A binder for this site on peptidyl-tRNA hydrolase has two chemical demands to meet at once. The target presents an exposed strand edge, whose backbone needs hydrogen-bond partners, beside a helix whose aliphatic and aromatic side chains call for a complementary surface. All structures here are computed, and every change in binding is a prediction rather than a measurement.

The target sequence is: MCTEARRYVYILVRKDLELKDIIVQTAHASYESAKEFKNNADRTSIIVLEVKDLYKLNDAKSYLNSNGINWTVYTEKSLGFGETAISTEALNNEQRKIMRKFQLLKV

The starting binder, a minibinder of 82 residues, is: DEEELKKFVKESIKKLRLLLKKNKENALYIGMLLIALAAMAKTGKSEGEFEVEMADSKGRKVRVRMNYNYAIDFIKSIIKKV

Backbone model:
């Protein structure tokens, strides 16, 4: 069996959008994370979490910062949504535990 | 290649709106596959495995594992009916 560790990347997306927009913004955040952190396709898990709105998205930025987790934000300029999602670098097991406070995106 | 994948993802997102109007049951899976494909855009090849995890409307964990070719083929199969 291959022993290469699975990479876990987390996305937090605002849920105060329509479902179609939530999915699109999450896809954009996924791309930005792969670009910024050079995530590769080999054995990657993308965990999609929700936050209520922009204020909670900003709270999440502060939470990640206080835990030493690097992240990038996607800003949707063409639709007037502003910042819609953030995505993290690949997390280790201890960092993954701090993400448990967030709920999975319910679709 | 990367540019072709980007175009496919953009066109698939465009058709996702139409699919949501016609068949909402598959929209979740197509959305999850598109999320994975967007991440794969930098790799260009289907040698890796991606997994996307989120929840259904009842809060149940939904997990989809895919590679590049599976995601491409599945999306093509579904959206050609749109």

The binder's first strand pairs with target residues 43 to 48 and also reaches the target's C-terminal tail, while its first two helices lie against the target helix bearing I23, A27 and Y31. Each variant is made from the baseline, the best design so far, and compared with it. Mutated positions always belong to the binder.

When M54->V and A55->W are introduced together, predicted binding declines sharply. In the baseline, M54 lies against target V48, L105 and V107, and A55 touches L104 while hydrogen bonding through its backbone to L105 and V107. The variant cannot be placed reliably on the target, so its contacts are unknown and neither mutation can be singled out.

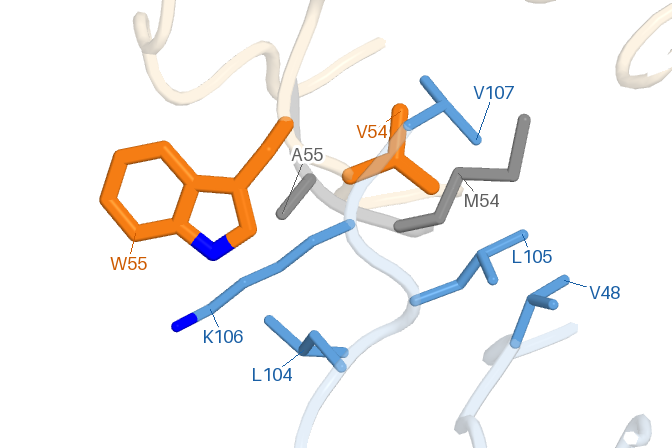
M54->V and A55->W near target V48 and L104 to V107, with old side chains gray, new ones orange and target residues blue. The close-ups each come from a single predicted structure, whose polar contacts are dashed; the text counts only contacts that most of the models share.

The predicted affinity conferred by R17->W trails that of the baseline. Tryptophan rests against target K20 from the first helix, as arginine does, so the larger ring finds no new partner. Binder A39 gains contact with target S30, but binder E49 loses a backbone hydrogen bond to T44, which may contribute to the decline.

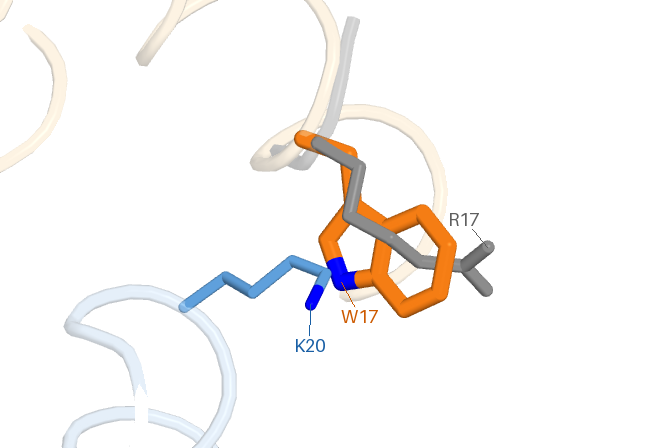
R17->W beside target K20.

Introducing A55->Y alone gives a steep fall in predicted binding. Again no trustworthy bound arrangement emerges. Both aromatic replacements at this position share that result, suggesting that a large ring cannot fit where the binder's backbone closely approaches the target's tail.

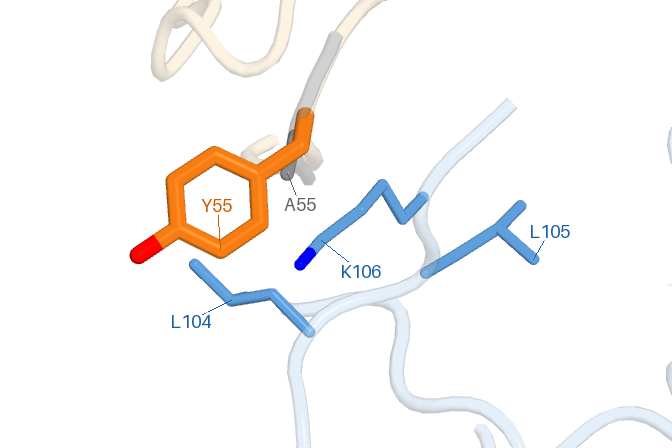
A55->Y near target L104, L105 and K106.

The binder carrying R17->E and E51->N is predicted to underperform the baseline. E17 still touches target K20 but forms no salt bridge, despite the opposite charge. N51, in the first strand, retains the backbone bonds to target T44 and I46 and the hydrogen bond to S45. These unchanged contacts do not explain the loss.

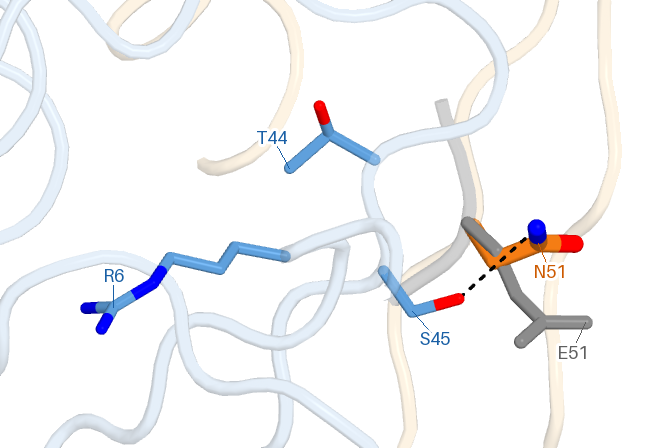
E51->N with target R6, T44 and S45.

Introducing F50->I is expected to leave binding essentially intact. This strand residue exchanges contacts with target N40 and T44 for one with I46, and target I23 passes from binder L16 to L20. One modest contact apparently substitutes for another, and F50 is retained.

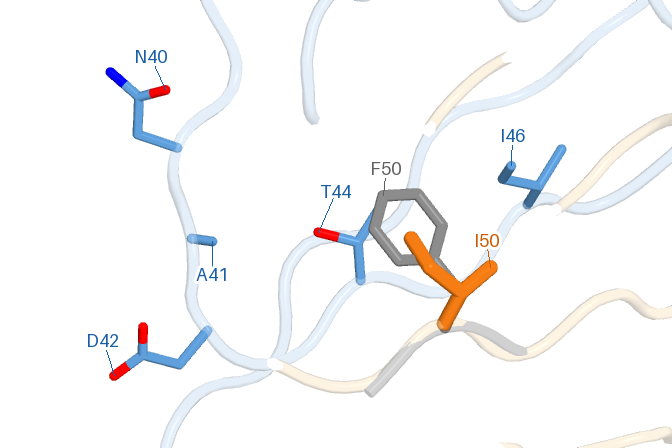
F50->I among target N40, A41, D42, T44 and I46.

The next mutation, R65->Y, hurts computed binding. R65, in the second strand, sits near target R6, so removing its charge might seem helpful. However, tyrosine makes no lasting target contact, and the salt bridge between binder E49 and target R6 disappears. Disturbing this cluster of charges may cost more than relieving the repulsion returns.

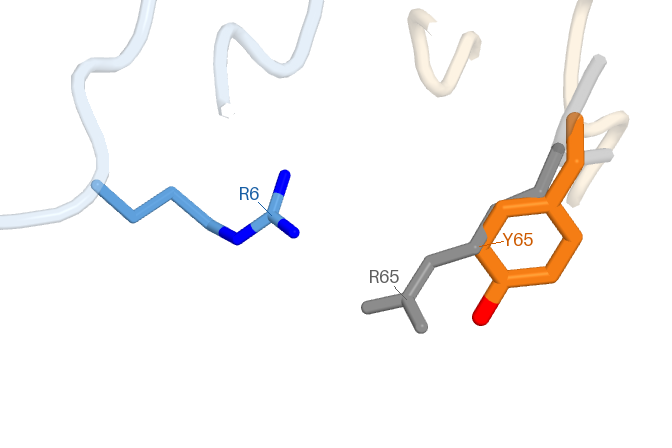
R65->Y near target R6.

With I13->S and F50->H, predicted binding holds steady. Serine in the first helix only grazes target V24, which isoleucine covers, and histidine keeps T44 but loses N40. Meanwhile binder L20 reaches target L19, and binder K24 hydrogen bonds to the backbone of V107. These gains may offset the losses, and the baseline stands.

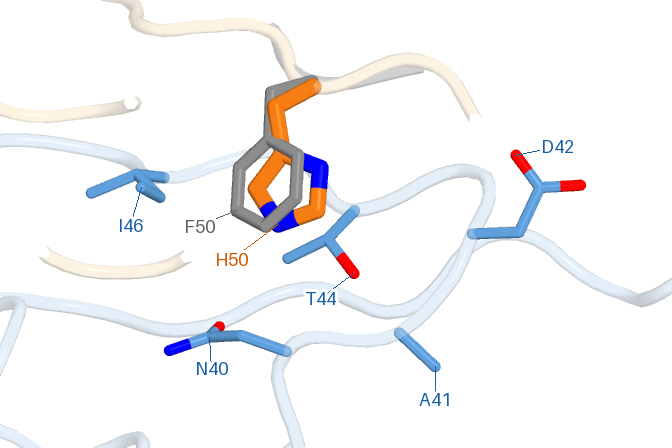
F50->H among target N40, A41, D42, T44 and I46.

The modelled affinity conferred by L28->I and G31->R falls far short of the baseline. Both lie in the second helix. I28 keeps the contact with target V107, whereas R31 extends among L19, I23 and V107 from a position where glycine scarcely meets I23. Binder K6, L16 and L20 all lose target contacts, suggesting that a bulky charge in this nonpolar patch displaces the first helix.

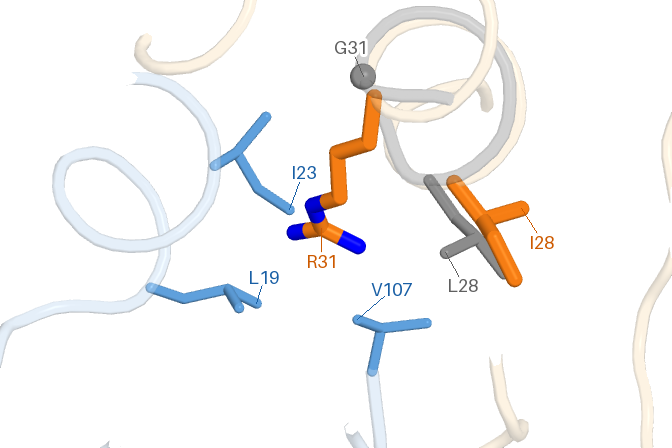
G31->R and L28->I against target L19, I23 and V107.

Introducing K42->A yields an improvement in predicted binding. Alanine, in the second helix, touches the same target residues as lysine: Y31, A34 and K35. Binder T43 gains target A34, while binder A41 loses Y31. The long side chain is evidently dispensable, and removing a positive charge near target K35 may ease the approach. This variant becomes the baseline.

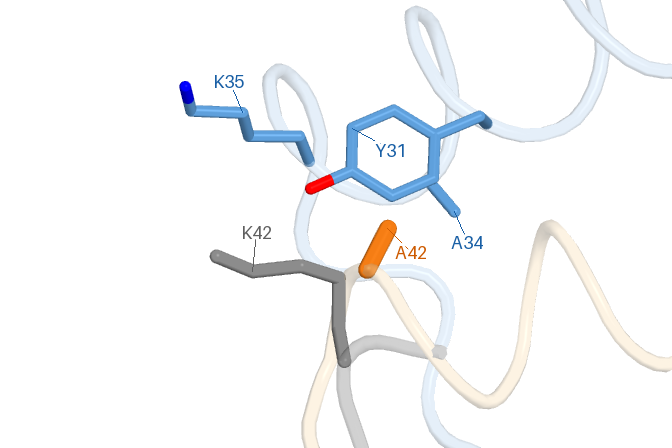
K42->A facing target Y31, A34 and K35.

The binder carrying R17->K and A39->F outperforms this baseline in the prediction. R17 touches target K20 and, in this baseline, forms a salt bridge with D21, whereas K17 lies against V24. A39 hardly reaches the target, but phenylalanine contacts A34, N39, T44 and I46, spanning the target's helix and strand. Filling that space is a plausible source of the gain, although neither mutation is tested alone. Both are carried forward.

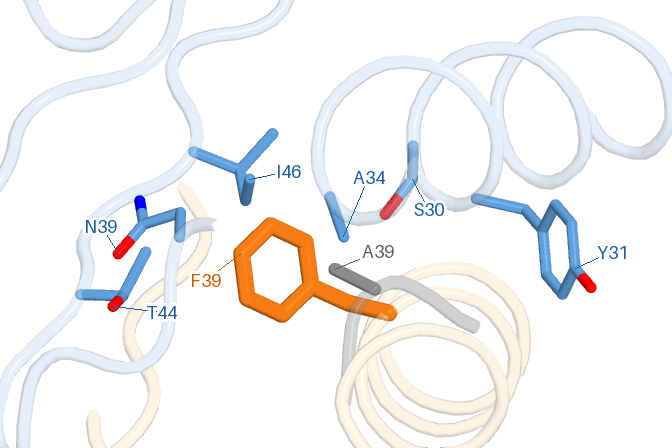
A39->F among target S30, Y31, A34, N39, T44 and I46.

Introducing L28->I by itself leaves expected binding about the same, and it is not adopted. Either isomer rests against target V107. Although the baseline has since changed, this tolerance points to G31->R as the likelier cause of the earlier large loss.

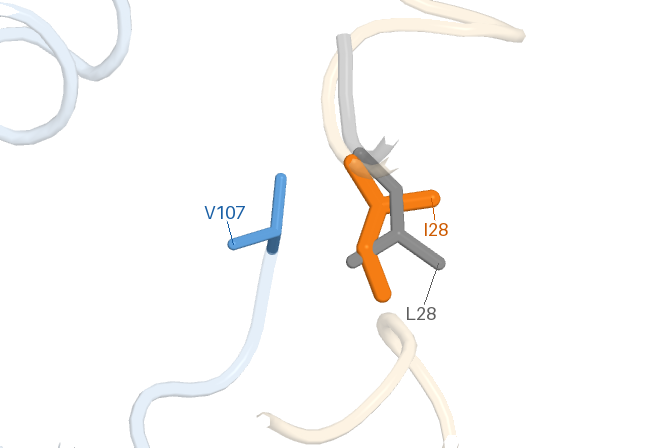
L28->I beside target V107.

The pair F39->M and A41->S helps predicted binding. Methionine keeps target A34 and I46 while giving up N39 and T44, and serine touches Y31 as alanine does. Elsewhere, binder A27, A38 and T43 gain target L19, Y31 and A41 respectively, while binder I35 loses its backbone bond to S30 and binder A42 loses A34 and K35. A flexible methionine may let the helix settle differently, but the two contributions cannot be separated. Both enter the baseline.

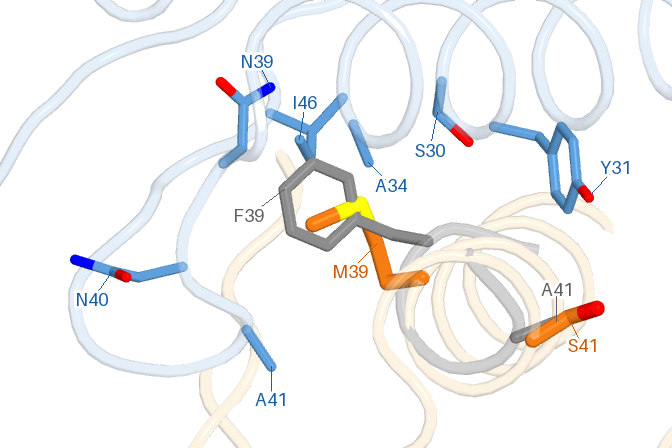
F39->M and A41->S near target S30, Y31, A34, N39, N40, A41 and I46.

When S41->I and E53->I are introduced, predicted binding declines. I41 still meets target Y31, and I53 preserves the glutamate's backbone bonds to I46 and V48 and its contacts with I47 and L104. Binder V52 loses target I46, and binder E51 gains a backbone bond to T44. These small shifts offer no clear explanation.

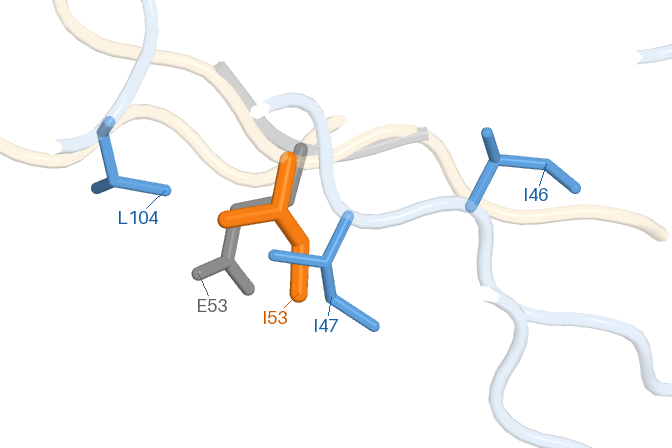
E53->I with target I46, I47 and L104.

The computed affinity conferred by E53->I alone roughly equals that of the baseline, so E53 stays. The same contacts persist at position 53, consistent with a role that depends largely on backbone pairing. The changes at binder E51 and V52 also recur, without a penalty. The preceding decline therefore probably involves S41->I, whose branched side chain may fit poorly against target Y31.

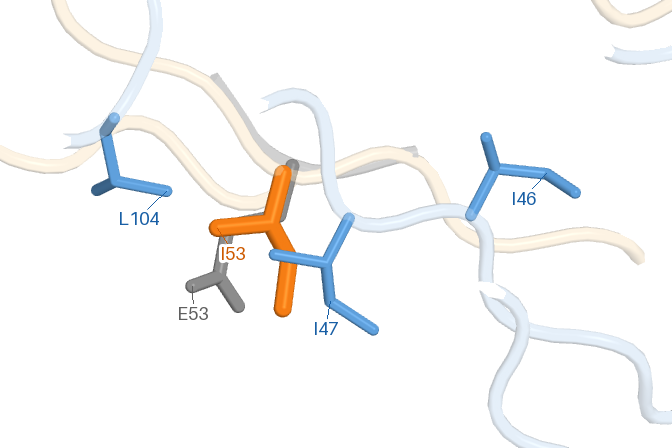
E53->I on its own, beside target I46, I47 and L104.

Introducing V9->L and M39->F produces a large drop in predicted binding. Position 9, in the binder's first helix, has no persistent target contact with either side chain. F39 touches the target's own V9 as well as S30, A34, N39, T44 and I46, yet binder A27 loses L19, and binder A38 and S41 lose Y31. Because phenylalanine is present in an earlier improved design, it is unlikely to be intrinsically unsuitable. Leucine may disturb the binder's internal packing, or the ring may suit the new context less well.

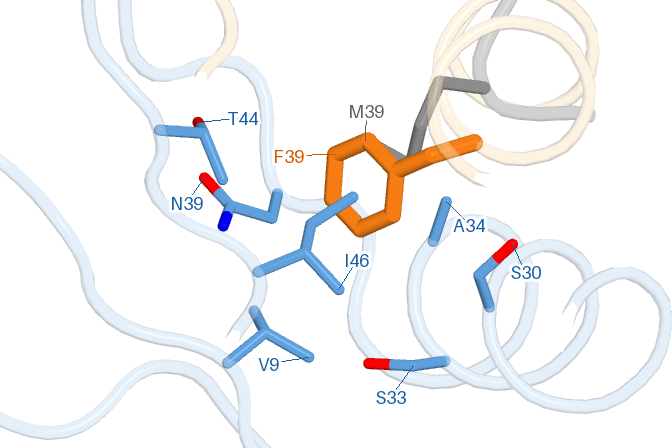
M39->F among target V9, S30, S33, A34, N39, T44 and I46.

The binder carrying E53->I and A71->S is predicted to underperform the baseline by a wide margin. I53 again keeps its contacts, while position 71, in the third helix, makes no steady contact before or after. Binder A38 loses target Y31, although a few contacts appear elsewhere. Since E53->I alone is neutral, suspicion falls on A71->S, whose polar hydroxyl and lower helix propensity may unsettle the fold.

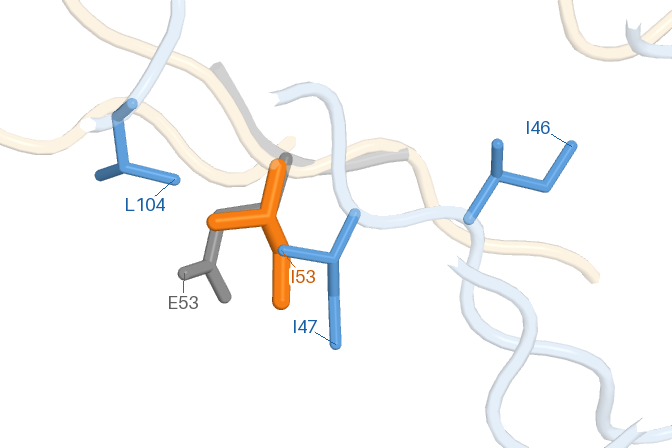
E53->I, as modelled alongside A71->S, with target I46, I47 and L104.

The best design overall carries R17->K, A39->M, A41->S and K42->A. It is predicted to bind far better than the starting design, and its interface is modelled with confidence.

Its sequence is: DEEELKKFVKESIKKLKLLLKKNKENALYIGMLLIALAMMSATGKSEGEFEVEMADSKGRKVRVRMNYNYAIDFIKSIIKKV

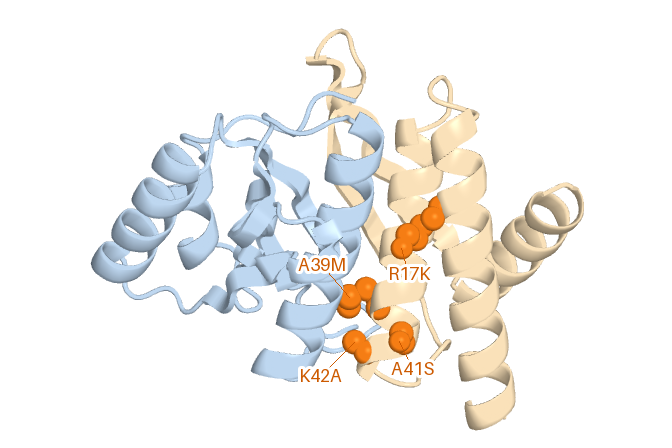
The final complex, with the target pale blue, the binder pale orange and the side chains that differ from the start as orange spheres.

The predictions favor a binder that preserves backbone pairing, from positions 51 and 53 to target I46 and V48, and from 55 and 57 to the target's tail. Side chains at 50 and 53 have some latitude, but 55 does best as the small alanine. Along the second helix, the favored surface has an aliphatic residue at 28 against target V107, isoleucine at 35 against T26, A27 and I46, and a sizeable hydrophobic residue at 39 reaching A34 and I46, with methionine in the best combination. Small residues at 38, 41 and 42 accommodate target Y31.

The predictions disfavor aromatic rings at 17, 55 and 65 and, less directly, arginine at 31 and isoleucine at 41. They also counsel caution at binder V9 and A71, which make no steady target contact but may support the fold that presents the interface.